# Changes to an antibody Fv directed at ThiS

The binder covers a surface of the sulfur carrier protein ThiS, from Frankiaceae, made mainly of β-strands and their adjoining loops, where small hydrophobic side chains lie among polar and charged ones. All structures and binding outcomes here are computed predictions, and none comes from an assay.

Target: MVDRPPPASAPVPTPSRGSGPAQVVVNGAVRAVADGQPLPDLLVELGLRPGSVVVERNGVALIPSELSGVRLADGDILEIVRAVAGG

Starting Fv: VH: EVQLVQSGAEVKKPGDSLKISCKGSGYTFTSYGIGWVRQKPGKGLEWMGIIYPVVSRARYSPSSLGQVSISVDKSISTAYLQWSSLKASDTAMYYCARLDVSGTEVFIFRYYAYWGQGTLVTVSS VL: QSVLTQPPSVSAAPGQKVTISCSGSNSNIGEEGVSWYQQLPETAPKLLIYENNKRPSGIPDRFSGSKSGTSATLGITGLQTGDEADYYCGTYDFSLSAYVFGTGTKVTVL

Predicted complex (target, then binder):
């Protein structure tokens, strides 16, 4: 196989798993994810521990026990903030 | 060069409908949110909401929810702010602005680096 | 009604220093980065400071920002007549799920 020199810009990101790239917004920034990607997996990719953050999904704050069951869908808007115990 | 160019000034009467526009150029339009900011005569800046063109979904401030509609046409890189029935209290300067995000995975900084020139909307009887 | 409170005005002679405070809460300045915007008369706002204390290209170093706890401060040294403007702090508020601007401060050069 002969190597070709493609100087062009990077192609559309490939999702880590799933059937195709889903687009979400994380704290105002666009990010590609796998369709149905577990929310905890995204948190790990972001360098976050699930117990250290509060997540709002599409305007609804998630209870900590709900995080492990959330699967990301195309069009999700996430707001993630640190949970600072006792202020 | 990143530019946001807004539609021209409007003089309207109470009850009129109106749709004003904000066209982005010089960047990948779908990579950034477009916020709308209101400034009533003699008053400060008031954030109204934002649209994320990549997902064509808007979020609104509590005071703007149900009062206006924010939309986008990705094919022409244009965001819109729309009223179905204007009130005199809607008289204001309306700015669009591009949301920029920086920082690390946990500490996201968001700010409006690029602004449109503004659209003056005057609603009077 | 803004959740970010600023003094309505500050003034000083040319060459002097002014500071502008922005008082917020744990749901905004305490957890989020602060930006400052300058609005010259009859113009659109312009980003002046981002990430609490960084200047975009073209902003002179006599403009500075800082953040401590739930408050932020904009400093302007070497005050010039061209600095007469309204200044706004801004940040995201996660309790409101909204961006918010401060109440605004008019800077007057005497």
């Amino acid at each position: 196989m002969v190597d070709r020199p493609p100087p062009a810009s990077a192609p559309v990101p490939t999702p880590s798993r799933g059937s195709g790239p889903a687009q979400v917004v994380v704290n105002g920034a666009v990010r590609a994810v796998a369709d149905g990607q577990p929310l905890p997996d995204l948190l790990v990719e972001l360098g976050l521990r699930p117990g250290s953050v509060v997540v709002e999904r599409n305007g609804v704050a998630l209870i900590p026990s709900e995080l492990s069951g959330v699967r990301l869908a195309d069009g999700d808007i996430l707001e993630i903030v640190r949970a600072v115990a006792g202020g | 060069e990143v530019q946001l160019v807004q539609s021209g000034a409007e003089v309207k009467k109470p009850g009129d409908s109106l749709k004003i526009s904000c066209k982005g150029s010089g960047y990948t339009f779908t990579s950034y949110g477009i916020g709308w900011v209101r400034q009533k005569p003699g008053k400060g800046l008031e954030w109204m909401g934002i649209i994320y063109p990549v997902v064509s979904r808007a979020r609104y401030s509590p005071s703007s929810l149900g009062q206006v509609s924010i939309s986008v046409d990705k094919s022409i890189s244009t965001a819109y702010l729309q009223w179905s029935s204007l009130k005199a209290s809607d008289t204001a300067m309306y700015y669009c602005a591009r949301l920029d995000v920086s920082g690390t995975e946990v500490f996201i900084f968001r700010y409006y680096a690029y602004w449109g020139q503004g659209t003056l909307v005057t609603v009077s009887s | 009604q803004s959740v970010l409170t600023q003094p309505p005005s500050v003034s000083a002679a040319p060459g002097q220093k002014v500071t502008i405070s922005c008082s917020g809460s744990n749901s905004n300045i305490g957890e989020e980065g602060v930006s400052w915007y300058q609005q010259l008369p009859e113009t659109a706002p312009k980003l002046l400071i981002y990430e609490n204390n960084k200047r975009p290209s073209g902003i002179p170093d006599r403009f500075s920002g800082s953040k401590s706890g739930t408050s932020a401060t904009l400093g302007i040294t070497g005050l010039q007549t061209g600095d007469e403007a309204d200044y706004y702090c801004g940040t995201y508020d996660f309790s409101l799920s909204a961006y918010v601007f401060g109440t605004g401060t008019k800077v007057t050069v005497l």

Numbering runs sequentially along each chain, not by an antibody scheme. Binder residues carry the prefix VH or VL; unprefixed residues belong to the target. Each round modifies the current lead, initially the starting Fv, and is compared with it.

## Round 1: VH R59Y

The VH R59Y variant is predicted to bind much less tightly than the current lead, and is dropped. Tyrosine, like arginine, lies against I77 from CDR-H2, but the binder repositions, and VH V55 loses Q23 while other contacts rearrange. Losing a flexible, positive side chain near acidic target residues may be the cost.

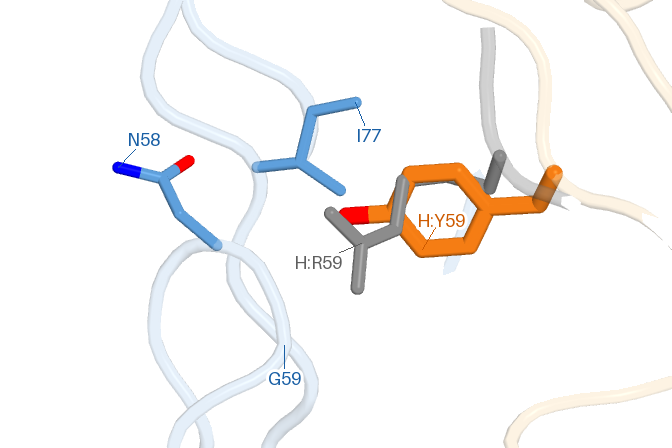
VH R59Y beside N58, G59 and I77, with the old side chain gray, the new one orange and target residues blue. These views use one predicted model apiece and draw its polar contacts as dashes; the text counts only contacts that most of the models share.

## Round 2: VH V106I and VL E31I

The model estimates that VH V106I with VL E31I boosts binding, and the pair is carried forward. In CDR-H3, VH V106 rests against L48 and R82, whereas isoleucine only grazes L46 and R82 in an altered pose. In CDR-L1, VL I31 brushes V81 instead of R82 and V84. These faint contacts do not explain the gain.

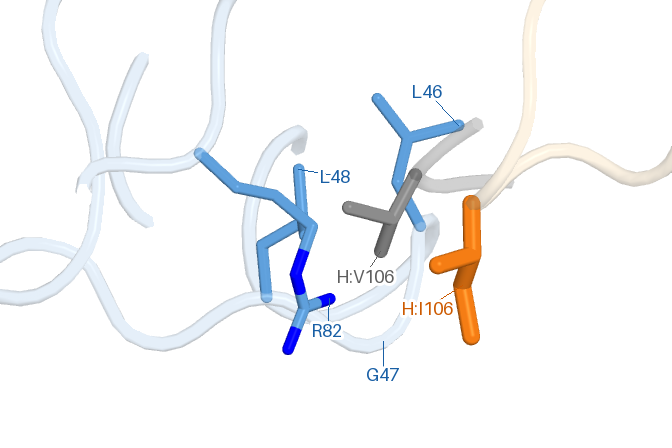
VH V106I with L46, G47, L48 and R82.

## Round 3: VH V55I and VL F94L

The call for VH V55I with VL F94L is that predicted binding is about flat, so the current lead stays. With some repositioning, VH I55 keeps Q23 and G75 and adds V25 and I77. In CDR-L3, VL L94 keeps V81 and adds E56. These hydrophobic swaps appear tolerated together, but wider contact brings no evident benefit.

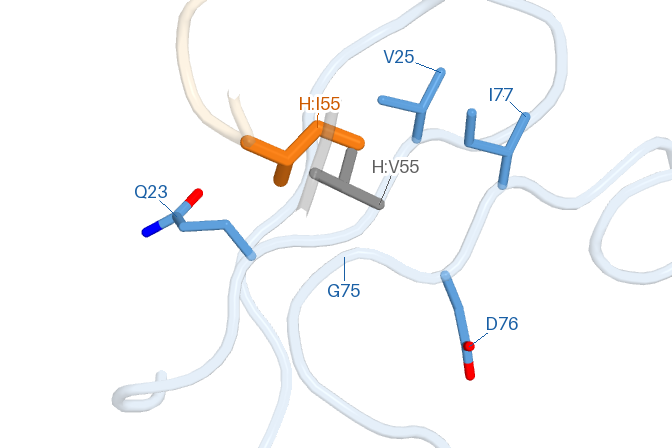
VH V55I with Q23, V25, G75, D76 and I77.

## Round 4: VH S31R/V55D/L99I

The VH S31R/V55D/L99I variant is expected to bind far less tightly, and is dropped. No reliable complex is modelled. In the current lead, VH S31 skims V30, VH V55 meets Q23 and G75, and VH L99 skims G28. Burying aspartate in place of valine could be costly, but no change is tested alone.

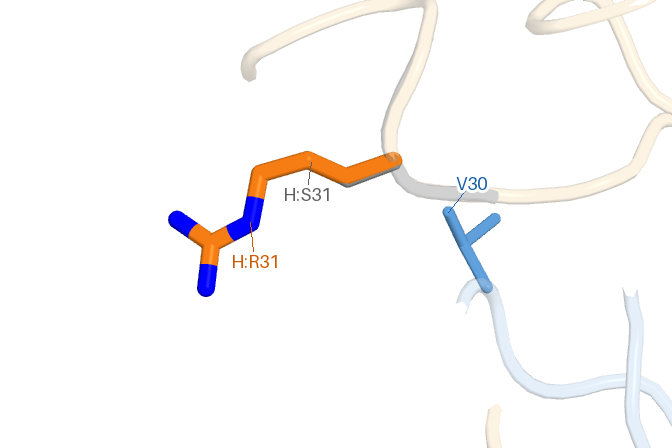
VH S31R near V30, with the variant laid onto the earlier design's pose.

## Round 5: VL Y92F

The model estimates that VL Y92F strengthens binding, and this variant becomes the current lead. The ring stays against E79 without its hydroxyl, the binder resettles, and VL F94 gains I80. The hydroxyl makes no hydrogen bond to the target in the preceding lead, so removing it may spare the cost of burying an unpaired polar group.

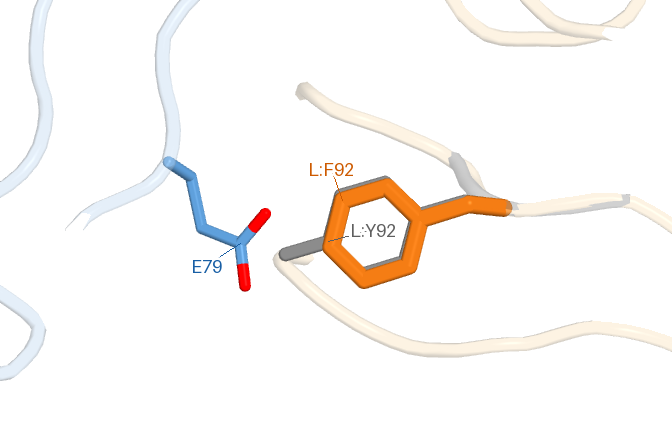
VL Y92F beside E79, with the old binder laid onto the new pose.

## Round 6: VH R59E/R110H and VL N26Q

For VH R59E/R110H with VL N26Q, predicted binding is sharply down, and the changes are discarded. VH E59 keeps I77 but forfeits the salt bridge that arginine makes with E56 in the current lead. In CDR-H3, VH H110 only grazes N27, G28 and E79, losing the E79 salt bridge. VL Q26 gives up a faint contact with G87. The binder moves, and VH R57 loses its hydrogen bond to N58. Lost charge pairing is a plausible cause.

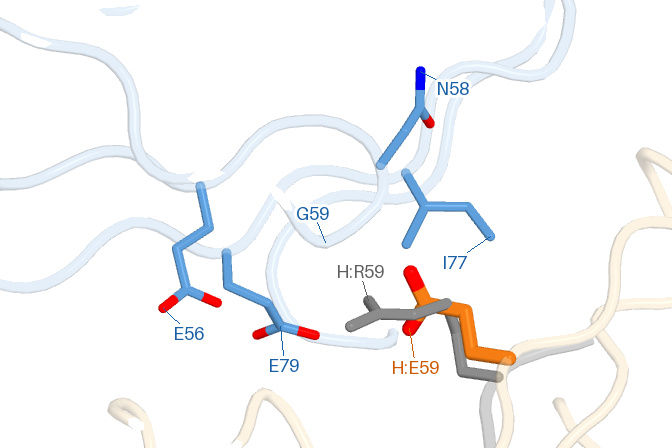
VH R59E with E56, N58, G59, I77 and E79.

## Round 7: VH F107D/I108S and VL F92W

The variant with VH F107D/I108S and VL F92W is predicted to bind more tightly, and becomes the current lead. Neither VH F107 nor VH I108 has a persistent target contact beforehand; aspartate now forms a salt bridge with R82, and serine brushes N27. VL W92 lies against E79 and hydrogen-bonds to it, as its indole NH allows.

In the adjusted pose, CDR-H1 reaches T14 and VH E105 reaches R17, while VL F94 loses E79 and I80. The new polar pairings may help, though the credit cannot be divided.

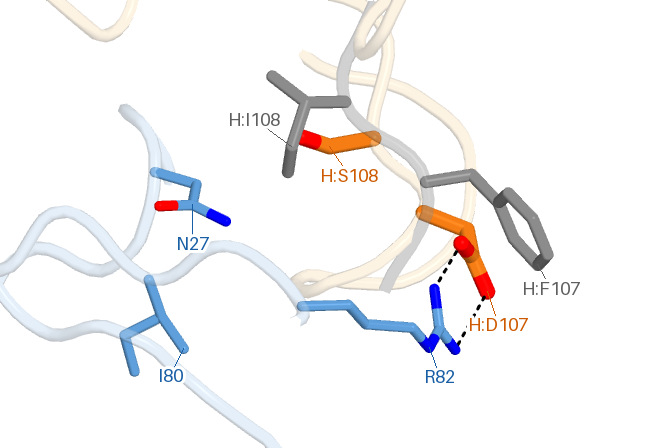
VH F107D/I108S with N27, I80 and R82.

## Round 8: VH R110L and VL F94D

The model estimates that VH R110L with VL F94D greatly diminishes binding, and the pair is dropped. No dependable pose emerges. Leucine cannot reproduce the arginine's salt bridge with E79, and aspartate replaces a ring resting on hydrophobic V81 with a charge. Either could be responsible.

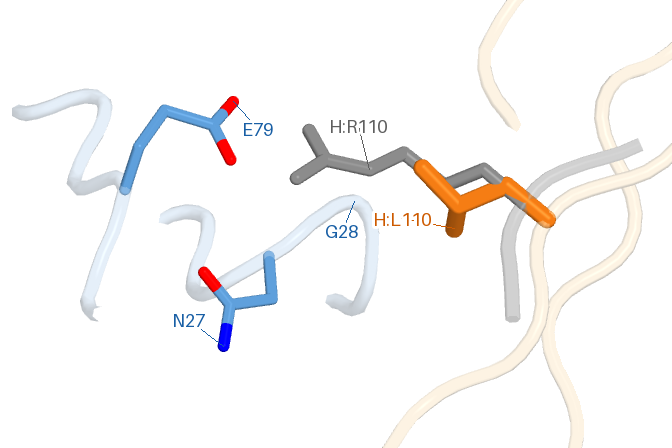
VH R110L with N27, G28 and E79.

## Round 9: VH R110W

The call for VH R110W is that predicted binding is far down, so the current lead stays. The complex cannot be modelled with confidence. Arginine lies along N27 and pairs with E79, whereas tryptophan is bulky and neutral. This isolated change suggests that the arginine's charge, shape or both anchor the interface.

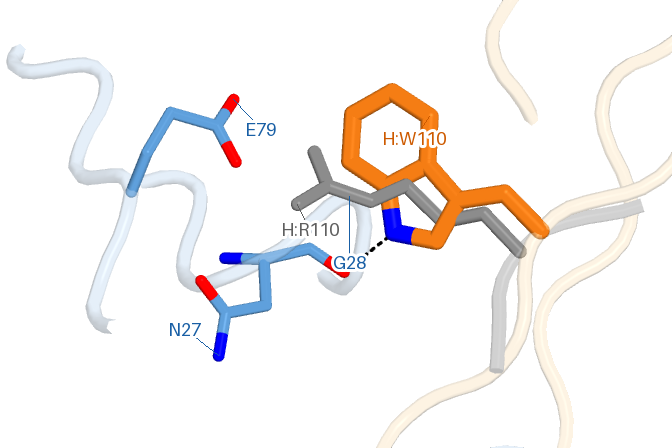
VH R110W with N27, G28 and E79.

## Round 10: VH S31Y/I106F/R110S

The VH S31Y/I106F/R110S variant is computed to bind much less tightly, and is discarded. Its placement is unresolved. Aromatic rings replace VH S31, which touches T14, and VH I106, by now nestled among L48, I80 and R82. They may crowd these sites, but losing VH R110 could suffice to explain the result.

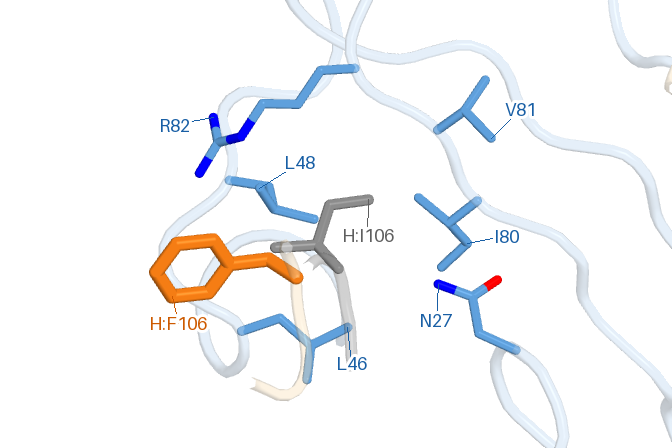
VH I106F with N27, L46, L48, I80, V81 and R82.

## Round 11: VH Y32H

The model estimates that VH Y32H leaves binding essentially unchanged, and it is not kept. The tyrosine's hydrogen bond to T14 gives way to a glancing contact, and VH S31 also loses T14, while the VH G103 backbone gains a hydrogen bond to R17. The T14 contacts seem dispensable, or at least replaceable.

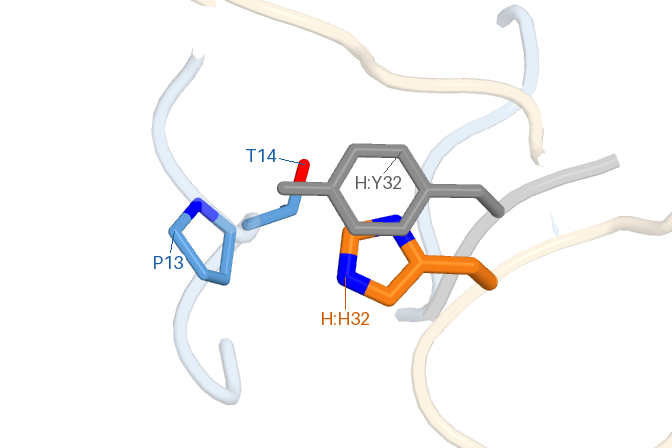
VH Y32H beside P13 and T14.

## Round 12: VH R59S/S108T/R110E

For VH R59S/S108T/R110E, predicted binding is steeply down, and the variant is dropped. No trustworthy pose is found. The changes remove the arginines paired with E56 and E79, and glutamate would probably repel E79. Any effect of enlarging VH S108, which only skims N27, is obscured.

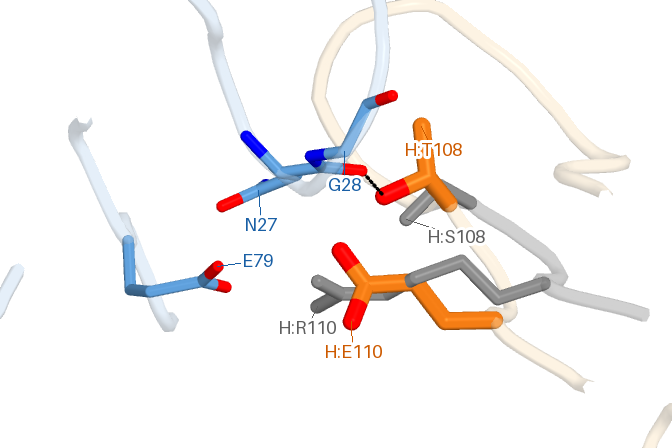
VH S108T/R110E with N27, G28 and E79.

## Round 13: VH R57D

The VH R57D variant is predicted to bind about as tightly as the current lead, which is retained. Aspartate keeps I77 but loses the hydrogen bonds to N58 and the G75 backbone. As the binder moves, VH V55 gains I77 and VH R59 gains N58, perhaps compensating. This arginine appears replaceable despite its hydrogen bonds.

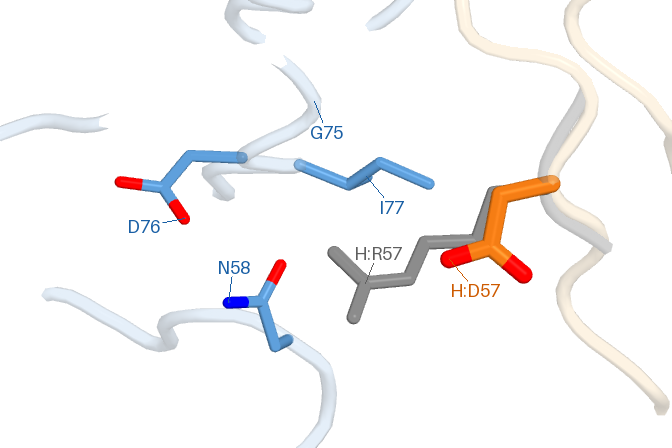
VH R57D with N58, G75, D76 and I77.

## Round 14: VH R110S and VL W92R

The model estimates that VH R110S with VL W92R weakens binding severely, and both are discarded. VH S110 merely brushes N27, while VL R92 takes over the E79 salt bridge and hydrogen-bonds to N27. VL F94 gains contacts and CDR-H1 loses T14. Supplying the charge from VL, at the expense of the tryptophan, apparently cannot substitute for the original arrangement.

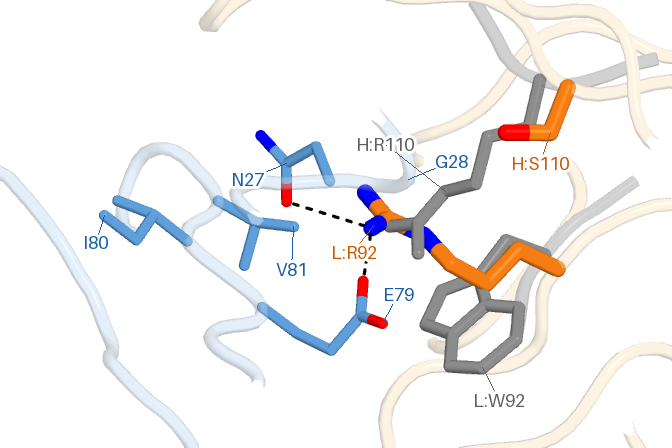
VL W92R and VH R110S with N27, G28, E79, I80 and V81.

## Round 15: VH V54G/R110Q

The call for VH V54G/R110Q is that predicted binding is down by a wide margin, so the current lead stays. Glycine loses most of the valine's contact with Q23 and V30. Glutamine keeps N27 but offers E79 a neutral hydrogen bond in place of the salt bridge. The binder also moves, separating VH V101 from A29. Both lost packing and lost charge may contribute.

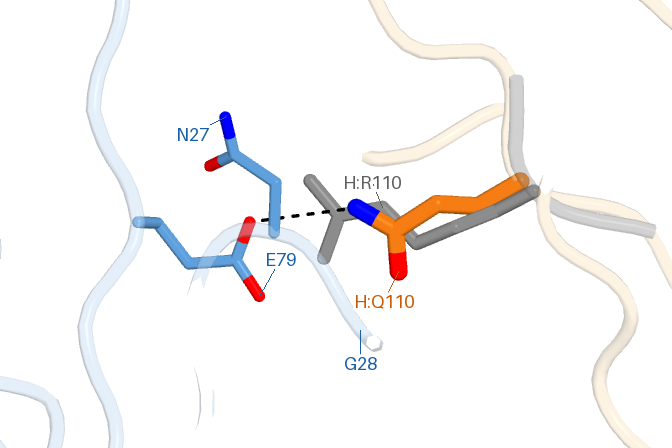
VH R110Q with N27, G28 and E79.

## Round 16: VH Y52N and VL F94Y

The variant with VH Y52N and VL F94Y is expected to bind far less tightly, and is dropped. In CDR-H2, VH Y52 spans V25, G28 and I77, while asparagine reaches only V25. VL Y94 still meets V81, although VL I31 loses it and VH R59 loses I77. Removing the VH ring is the likelier cause, but the added VL hydroxyl cannot be excluded.

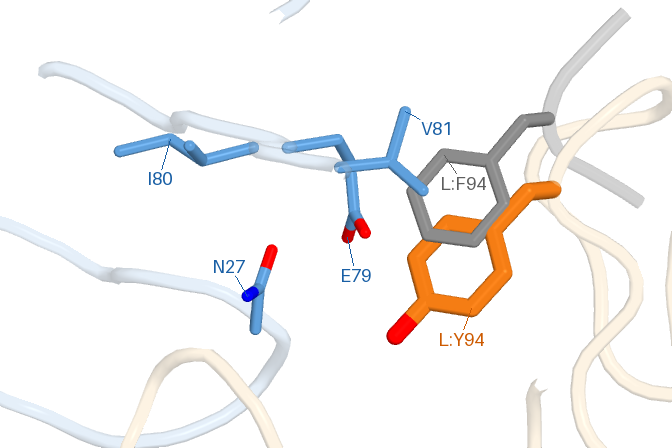
VL F94Y with N27, E79, I80 and V81.

## Round 17: VH Y32N/E105T

The model estimates that VH Y32N/E105T improves binding, and the pair is kept. VH N32 and VH S31 no longer hold T14. VH T105 retains V26, L46 and the backbone hydrogen bond to N27, but gives up the glutamate's salt bridges with R17 and R31. A small, neutral side chain may suit the hydrophobic V26 and L46 better, although the contacts alone do not explain the gain.

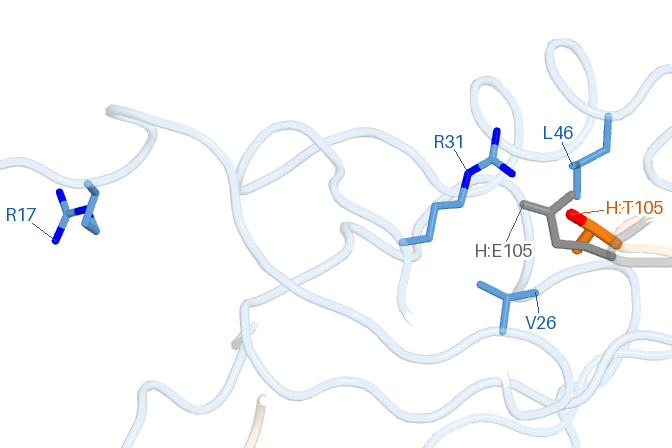
VH E105T with R17, V26, R31 and L46.

## The resulting design and what ThiS favors

The best design carries VH Y32N/E105T/V106I/F107D/I108S and VL E31I/Y92W. It is predicted to bind far more tightly than the starting Fv, with a confidently modelled interface.

Final Fv: VH: EVQLVQSGAEVKKPGDSLKISCKGSGYTFTSNGIGWVRQKPGKGLEWMGIIYPVVSRARYSPSSLGQVSISVDKSISTAYLQWSSLKASDTAMYYCARLDVSGTTIDSFRYYAYWGQGTLVTVSS VL: QSVLTQPPSVSAAPGQKVTISCSGSNSNIGIEGVSWYQQLPETAPKLLIYENNKRPSGIPDRFSGSKSGTSATLGITGLQTGDEADYYCGTWDFSLSAYVFGTGTKVTVL

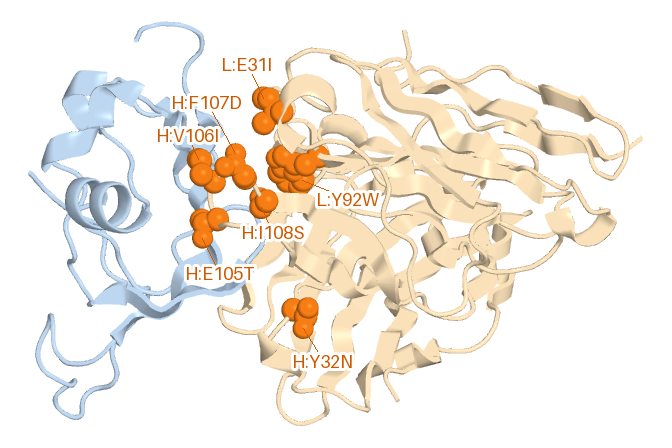
The final complex, with the target pale blue, the binder pale orange and side chains that differ from the start shown as orange spheres.

The predictions favor arginine at VH 110, lying along N27 and paired with E79. Every variant lacking it fares much worse, although only tryptophan is tested alone. They also favor arginine at VH 59, against I77 and intermittently paired with E56. At VL 92, phenylalanine is preferred to tyrosine beside E79, and tryptophan belongs to a further improved combination.

Around this center, the favored designs place an aromatic VH 52 over V25, G28 and I77, small hydrophobic side chains at VH 54 and VH 55 near Q23, and hydrophobic ones at VL 31 and VL 94 against V81. CDR-H3 contributes threonine at VH 105 by V26 and L46, isoleucine at VH 106 by L48 and I80, and aspartate at VH 107 opposite R82. Most of these preferences rest on combined changes.

The predictions argue against replacing VH R59 or VH R110 and, less directly, against shrinking VH Y52 or VH V54 or putting acids at VH 55 or VL 94. Contacts with T14 and R17, and the hydrogen bonds of VH R57, appear optional.